The starting design is an antibody Fv that sits against the loops, strands and a helical patch of its target, a HicA family toxin from a type II toxin-antitoxin system. Nothing here has been assayed: the structures and all effects on binding are a model's predictions.

Target: MGQRLPPVKWKELVKKLQQFGFSGPFIGGRHPYMVKGNLVLTIPNPHKGDIGIVLLLKILKQARINKDEWLNQ

Starting design: VH: QVQLVQSGAEVKKPGASVKLSCKASGFTFAYADFSWVRQAPGQGLEWMGEIIVFLDTANYAQKFQGRVTITADTSTSTAYMELSSLRSEDTAVYYCAREVKILVDKRTGLAVYLMVSWGQGTLVTVSS VL: DIQMTQSPSSLSASVGDKVTITCHASQGIGVYLAWYQQKPGKAPKPLIYAASRLQSGVPSRFSGGGSGADYTLTISSLQPEDFATYYCQQSLSDPVTFGQGTKVEIK

Co-folded model of the target and the binder:
């Protein structure tokens, strides 16, 4: 059963990434980021509205999180 | 092993545009970040902006907002910077630089930025 | 914008001398401070990141120190290849800014 990948608010993105073992968010410096092992993942904050589906897919790809795992978390 | 090879020198008249290229090798281009930094003759270094390639997102110094466009082409592993409405003050060497985030404390997650690799620079001369 | 002010703008020194260059940020930048070396006609290369960490391949005679808004680059025993211009750089916030540079010349 495939599910649509919905847009997500930045705070929700952060919370779910923590459930996938990421530390953060870390706000110091030029762009917000989160960390898992040696992976440093930039998570831009739009401040207005949601993180769109295209950007979210790119973030999940870099984070090495499967779309289905994300949706079922 | 890491290389950033920039396009050749340019001579332009005021009001023209220039588009510079920066061809990258020796790392995964799609996950890289690039900054463009210029240096006028006898002067210091000035950051113009960046591109976060995997996000396809560019950020510009306010000074250049509206005149600069920074892009990347993953199929050719090439970053570009275009500067329009050139003036004599834009005469400079333009560098591309690969920027990385370095994790300095795994316990706290602290990471910092560093321009680890630089292209050889491209001289742009703007004269009437 | 965060202004970075280096001191001195230039200095003359002999091989074997200890050289200290300072960098002042117009506000606190924590560890978001890097140092670069540039020789004439060449691109800058990184020396120090996170205020005090040596970049790979940089000789141990280079060291960085400081915190808050005031930082130093020290060369403990100047070598012939160290005559160059040195730049500090903050990466706490956009736009990224550099100090105006410190030229180290042979005496």
């Amino acid at each position: 059963m495939g599910q649509r990948l919905p847009p997500v608010k930045w705070k929700e993105l952060v919370k779910k990434l923590q459930q996938f073992g990421f530390s953060g968010p870390f706000i110091g410096g030029r762009h917000p980021y989160m960390v898992k092992g040696n992976l440093v993942l930039t998570i831009p904050n739009p401040h207005k509205g949601d993180i769109g589906i295209v950007l979210l897919l790119k973030i999940l790809k870099q984070a090495r999180i499967n779309k289905d795992e994300w949706l079922n978390q | 092993q890491v290389q950033l090879v920039q396009s050749g020198a340019e001579v332009k008249k005021p009001g023209a545009s220039v588009k510079l290229s920066c061809k990258a090798s020796g790392f995964t281009f799609a996950y890289a970040d690039f900054s463009w930094v210029r240096q006028a003759p006898g002067q210091g270094l000035e950051w113009m902006g960046e591109i976060i390639v995997f996000l396809d997102t560019a950020n510009y110094a306010q000074k250049f907002q509206g005149r600069v466009t920074i892009t990347a082409d993953t199929s050719t592993s090439t970053a570009y910077m275009e500067l329009s409405s050139l003036r004599s003050e834009d005469t400079a060497v333009y560098y591309c630089a690969r920027e990385v985030k370095i994790l300095v404390d795994k316990r706290t997650g602290l990471a910092v930025y560093l321009m680890v690799s630089w292209g050889q620079g491209t001289l742009v001369t703007v004269s009437s | 914008d965060i202004q970075m002010t280096q001191s001195p703008s230039s200095l003359s020194a002999s091989v074997g001398d200890k050289v200290t260059i300072t960098c002042h940020a117009s506000q606190g930048i924590g560890v978001y401070l890097a140092w670069y070396q540039q020789k004439p006609g060449k691109a800058p290369k990184p020396l120090i990141y996170a205020a005090s960490r040596l970049q790979s391949g940089v000789p141990s005679r280079f060291s960085g120190g400081g915190s808050g808004a005031d930082y130093t680059l020290t060369i403990s025993s100047l070598q012939p290849e160290d005559f160059a211009t040195y730049y500090c750089q903050q990466s706490l916030s956009d736009p990224v800014t550099f100090g105006q540079g410190t030229k180290v010349e042979i005496k």

HC and LC mark the antibody's heavy and light chains, each numbered sequentially rather than by an antibody scheme.

Both chains gather around target Arg30. HC Glu50, HC Glu99 and LC Asp94 form salt bridges with it, HC Tyr113 and LC Val96 lie against it, and LC Leu92 meets it in a backbone hydrogen bond. Nearby, HC Ile52 rests on target His31, and LC Tyr32 covers target Gly28 and Gly29. CDR-H3 runs across the target's strands at Tyr33, Val35, Val40 and Thr42, while CDR-H2 reaches its helical residues Leu55, Lys58 and Gln62. Each variant is made from, and compared with, the best design so far, called the template.

## Variant 1: HC 56

HC Asp56 to Ser leaves predicted affinity about the same. The aspartate only grazes target Lys58, whereas the serine hydrogen-bonds to it. The new bond may simply offset a lost charge attraction, and the mutation is not kept.

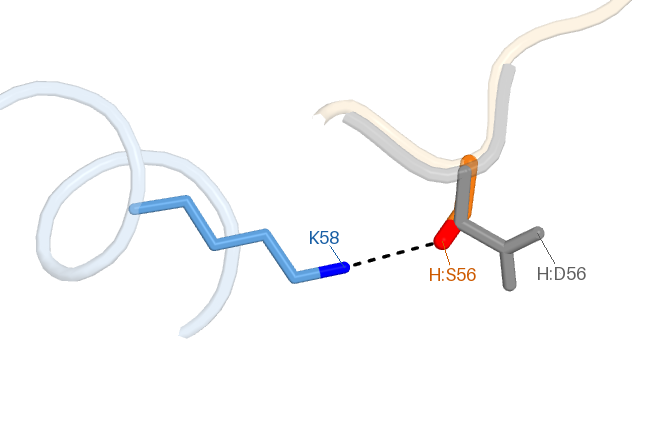
HC Asp56 to Ser beside target Lys58, with the old side chain in gray, the new one in orange and the target in blue. Each close-up shows one of several predicted models, with close polar atoms joined by dashes; the description keeps to bonds found in a majority of the models.

## Variant 2: HC 54, 111, 113 and LC 94

With HC Phe54 to His, HC Ala111 to Val, HC Tyr113 to Asp and LC Asp94 to Gln, predicted binding is weaker. In the template, the phenylalanine lies on target Lys58 and Gln62, the alanine on target Tyr33 and Val40, and the tyrosine and aspartate meet target Arg30. The variant cannot be placed reliably on the target, and no single mutation can be blamed.

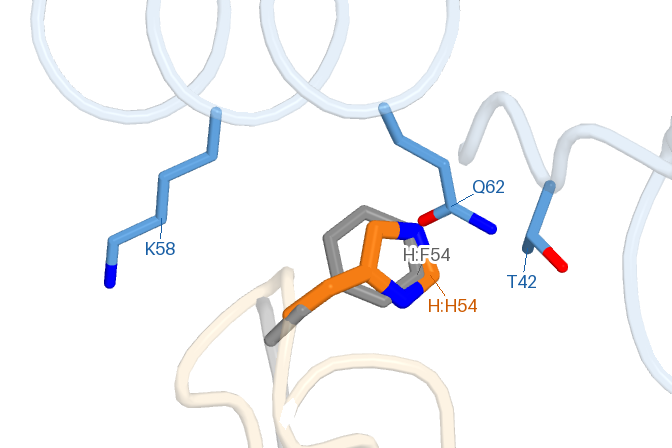
HC Phe54 to His, with target Thr42, Lys58 and Gln62.

## Variant 3: HC 108

HC Thr108 to Ser is predicted to be harmless. Both residues merely brush target Phe26, which suggests that the threonine's methyl group contributes little. The template stays as it is.

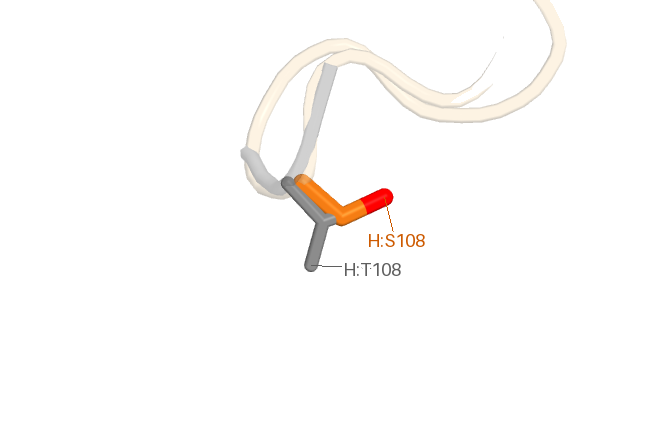
HC Thr108 to Ser, with no target residue near enough to draw.

## Variant 4: HC 56, 108, 111 and LC 92

Combining HC Asp56 to Gln, HC Thr108 to Tyr, HC Ala111 to Phe and LC Leu92 to Thr lowers predicted affinity. The first two positions are peripheral, but HC Ala111 and LC Leu92 make backbone hydrogen bonds to target Tyr33 and Arg30, respectively. Such a close approach might leave no room for a ring at HC 111, although the modelled complex is too uncertain to confirm this.

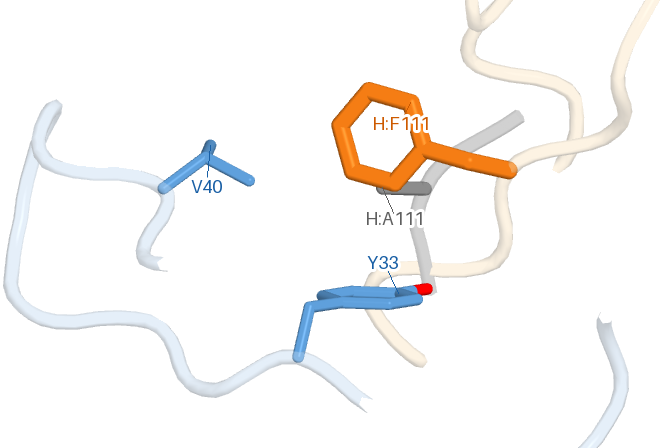
HC Ala111 to Phe, with target Tyr33 and Val40.

## Variant 5: HC 52, 111, 113 and LC 32

After HC Ile52 to Lys, HC Ala111 to Phe, HC Tyr113 to Glu and LC Tyr32 to Gln, predicted affinity is far lower. The isoleucine and both tyrosines normally cover the target loop from Gly28 to His31, and flexible polar side chains may be poor substitutes for their broad surfaces. No dependable arrangement emerges to show whether this or the added bulk at HC 111 matters more.

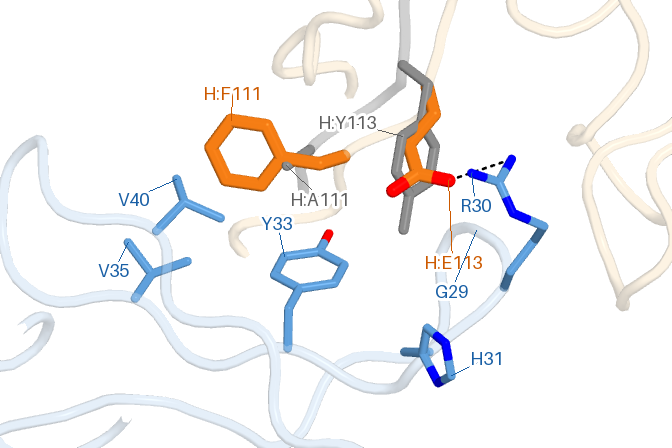
HC Ala111 to Phe and HC Tyr113 to Glu, with target Gly29, Arg30, His31, Tyr33, Val35 and Val40.

## Variant 6: HC 101

HC Lys101 to Arg increases predicted affinity, and this variant becomes the template. The lysine touches target Val40 and hydrogen-bonds to target Thr42. The arginine keeps the Val40 contact, bonds instead to the backbone of target His31, and also lies against target Tyr33. Since the charge is unchanged, the gain probably comes from the reach and flat shape of the guanidinium group, which can donate hydrogen bonds while resting on an aromatic ring.

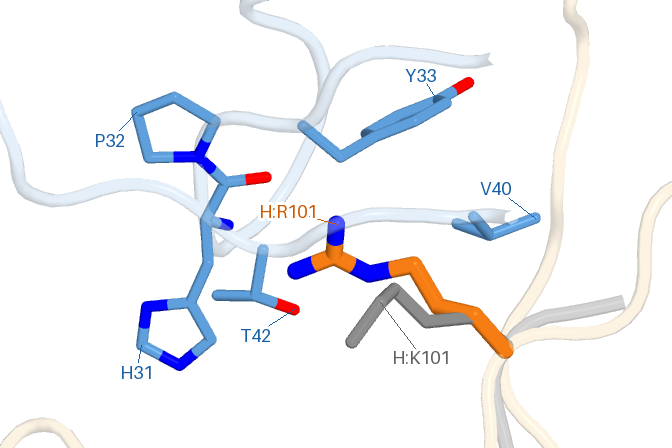
HC Lys101 to Arg, with target His31, Pro32, Tyr33, Val40 and Thr42.

## Variant 7: HC 35, 50, 52 and 54

HC Ser35 to Gly, HC Glu50 to Gln, HC Ile52 to Gln and HC Phe54 to Ala together weaken predicted binding. Neutral HC Gln50 still touches target Arg30 but loses the salt bridge, along with the hydrogen bond to target His31. Target Arg30 also loses contact with LC Val96 and its faint touch with HC 35. The ring at HC 54, which in this template covers target Thr42, Leu55 and Lys58, gives way to an alanine against target Gln62.

New hydrogen bonds do appear: HC Gln52 to target His31, the HC Ala54 backbone to target Lys58, and HC Arg101 to the backbone of target Gly28. They seem not to repay the lost charge pairing and nonpolar surface.

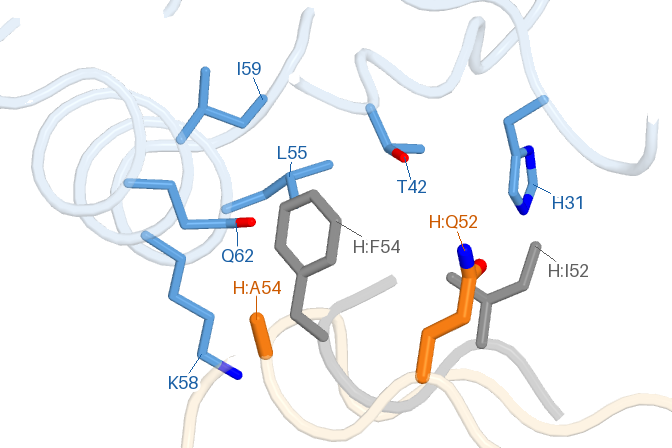
HC Phe54 to Ala and HC Ile52 to Gln, with target His31, Thr42, Leu55, Lys58, Ile59 and Gln62.

## Variant 8: HC 101, 109 and LC 93, 96

With HC Arg101 to Leu, HC Gly109 to Val, LC Ser93 to Asp and LC Val96 to Phe, predicted affinity decreases sharply. Leucine cannot reproduce the arginine's hydrogen bond to target His31, and valine may distort the glycine backbone that bonds to target Tyr33. Both LC mutations alter the surroundings of target Arg30. These remain possible causes only, because the model settles on no trustworthy complex.

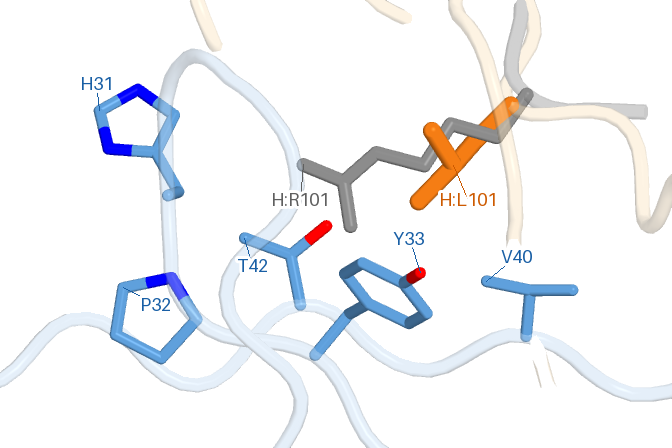
HC Arg101 to Leu, with target His31, Pro32, Tyr33, Val40 and Thr42.

## Variant 9: HC 99

HC Glu99 to Thr is predicted to be very harmful. The glutamate forms a salt bridge with target Arg30, which a short, neutral threonine cannot do, and the antibody's position on the target becomes uncertain. As the only mutation present, it points to that charge pair as an anchor of the interface.

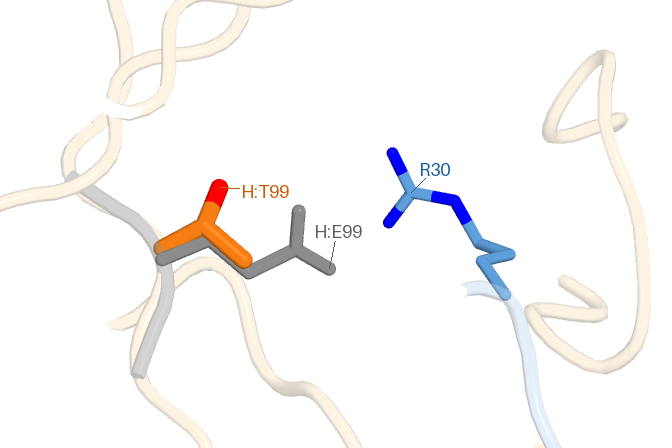
HC Glu99 to Thr, with target Arg30.

## Variant 10: LC 94

For LC Asp94 to Ser, predicted affinity is essentially unchanged, and the template keeps its aspartate. The salt bridge to target Arg30 disappears, leaving only a glancing contact. Salt bridges to the same arginine thus appear unequal in value: this one is dispensable, at least while the HC acids remain.

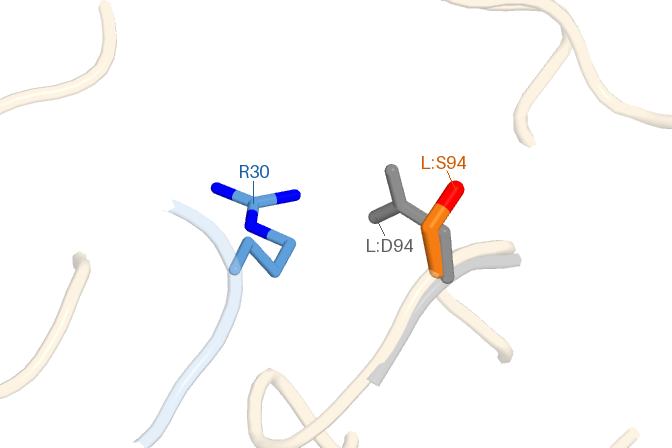
LC Asp94 to Ser, with target Arg30.

## Variant 11: HC 55

HC Leu55 to Gln makes predicted binding much stronger and joins HC Arg101 in the template. The glutamine retains the leucine's contacts with target Pro44 and Leu55, and adds hydrogen bonds to the target's Thr42 backbone and to its Gln62. The site apparently suits a side chain that offers both carbon surface and a polar tip.

Other shifts may contribute. HC Phe54 moves off target Thr42 and onto target Lys61, LC Leu92 regains its backbone bond with target Arg30, and HC Ile52 eases away from target His31.

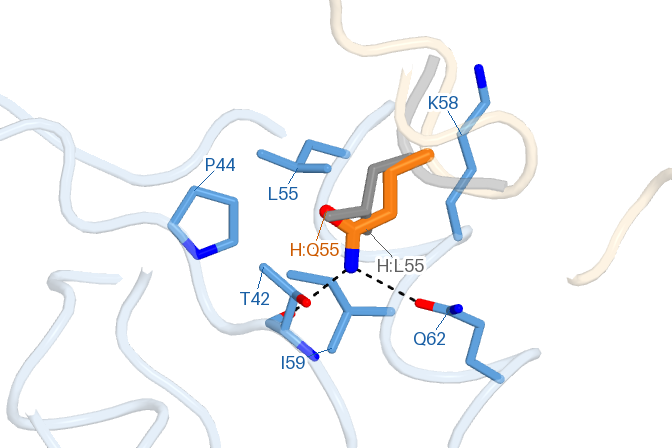
HC Leu55 to Gln, with the old binder laid onto the new pose, near target Thr42, Pro44, Leu55 and Gln62.

## Variant 12: HC 31

With HC Tyr31 to Phe, predicted affinity is lower. The tyrosine has no stable contact with the target, while the phenylalanine settles against target Lys61 and Gln62, and HC Ile52 returns to target His31. However, HC Phe54 loses target Lys61, and HC Gln55 loses its bond to target Gln62. The new ring may be competing with its neighbours for the same patch of helix.

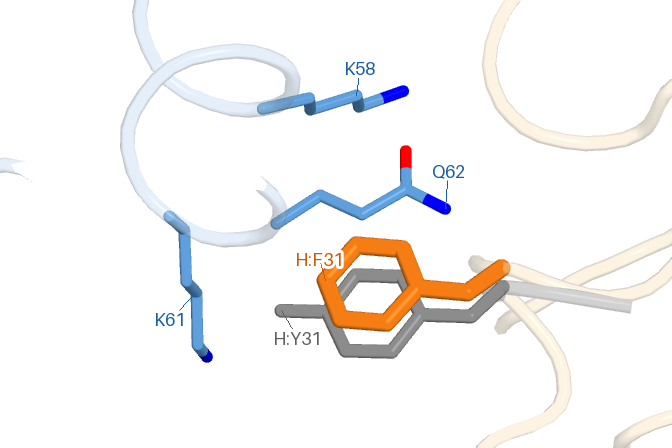
HC Tyr31 to Phe, with the old binder laid onto the new pose, near target Lys58, Lys61 and Gln62.

## Variant 13: HC 54, 101, 106 and LC 91

HC Phe54 to Asp, HC Arg101 to Thr, HC Lys106 to Gln and LC Ser91 to Glu give far weaker predicted binding. They remove the ring on target Lys61 and Gln62, the arginine spanning target His31, Tyr33 and Val40, and the lysine bonded to target Asn38, while adding an acid near target Gly29 and Arg30. The resulting pose is too doubtful for new contacts to be read, so the cost cannot be apportioned.

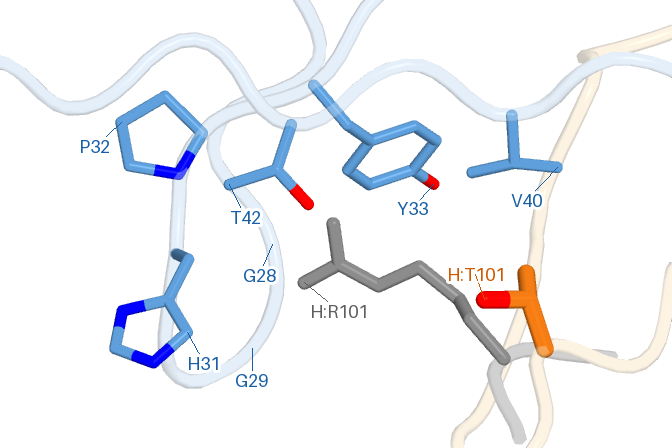
HC Arg101 to Thr, with the variant laid onto the template's pose, near target His31, Tyr33, Val40 and Thr42.

## Variant 14: HC 52

HC Ile52 to Leu decreases predicted affinity. Either isomer makes only marginal contact with target His31 and Thr42, so the contacts do not explain the loss.

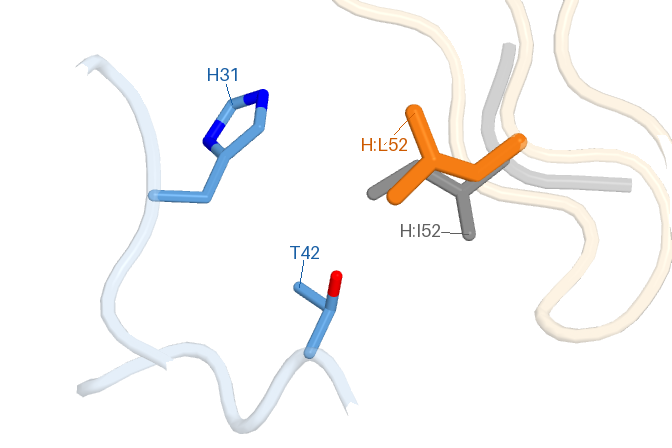
HC Ile52 to Leu, with target His31 and Thr42.

## Variant 15: HC 31, 54, 99 and 105

The combination of HC Tyr31 to Phe, HC Phe54 to Leu, HC Glu99 to Asp and HC Asp105 to Asn is predicted to be helpful, and all are kept. HC Phe31 takes over target Lys61 and Gln62, while HC Leu54 lies on target Lys58 and Ile59. HC Asp99 preserves the salt bridge to target Arg30, and HC 105 has no lasting target contact before or after. HC Gln55 gives up its bonds to target Thr42 and Gln62, but HC Arg101 now bonds to that threonine, and HC Ile52 rests on target His31.

Since HC Phe31 alone is predicted to be harmful, the smaller leucine may let the two side chains share the helix, though no variant isolates this pairing.

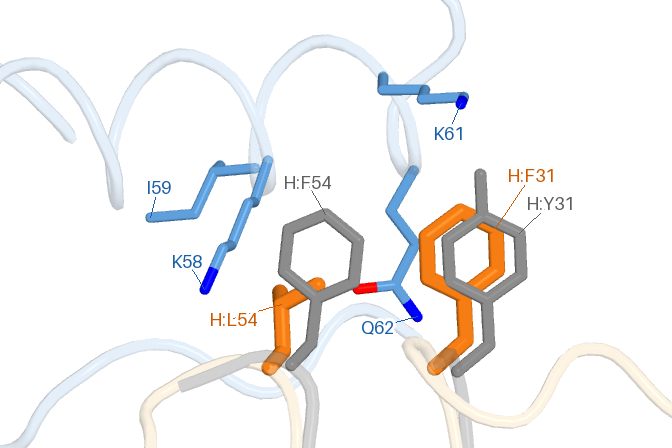
HC Phe54 to Leu and HC Tyr31 to Phe, with the old binder laid onto the new pose, near target Lys58, Ile59, Lys61 and Gln62.

## The final design and the target's preferences

Variant 15 is the best design overall, with a confidently modelled interface and far higher predicted affinity than the start. Its new residues are HC Phe31, Leu54, Gln55, Asp99, Arg101 and Asn105, and the LC is unchanged.

Final design: VH: QVQLVQSGAEVKKPGASVKLSCKASGFTFAFADFSWVRQAPGQGLEWMGEIIVLQDTANYAQKFQGRVTITADTSTSTAYMELSSLRSEDTAVYYCARDVRILVNKRTGLAVYLMVSWGQGTLVTVSS VL: DIQMTQSPSSLSASVGDKVTITCHASQGIGVYLAWYQQKPGKAPKPLIYAASRLQSGVPSRFSGGGSGADYTLTISSLQPEDFATYYCQQSLSDPVTFGQGTKVEIK

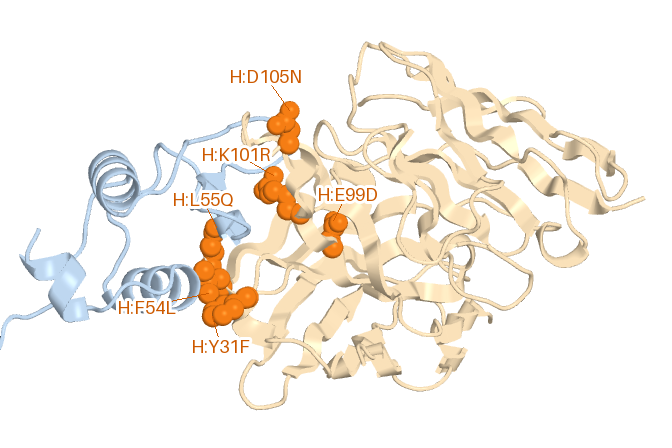
The final complex, with the target in pale blue, the binder in pale orange and side chains that differ from the start as orange spheres.

The predictions favor an acid at HC 99, either glutamate or aspartate, paired with target Arg30 and probably supported by HC Glu50. Across the target's strands they prefer arginine at HC 101, and beside target Pro44 a glutamine at HC 55, which in the final design bonds to the backbone of target Ile43. The helix appears best covered by nonpolar side chains that fit together, here HC Phe31 with HC Leu54. Serine is tolerated at HC 56, HC 108 and LC 94.

The clearest things to avoid are losing the acid at HC 99, replacing HC Ile52 even with leucine, and placing phenylalanine at both HC 31 and HC 54. Bulk at HC 111, acids at HC 113, shorter neutral residues at HC 101 and small or polar residues at HC 54 also look unfavorable, though these are seen only alongside other mutations.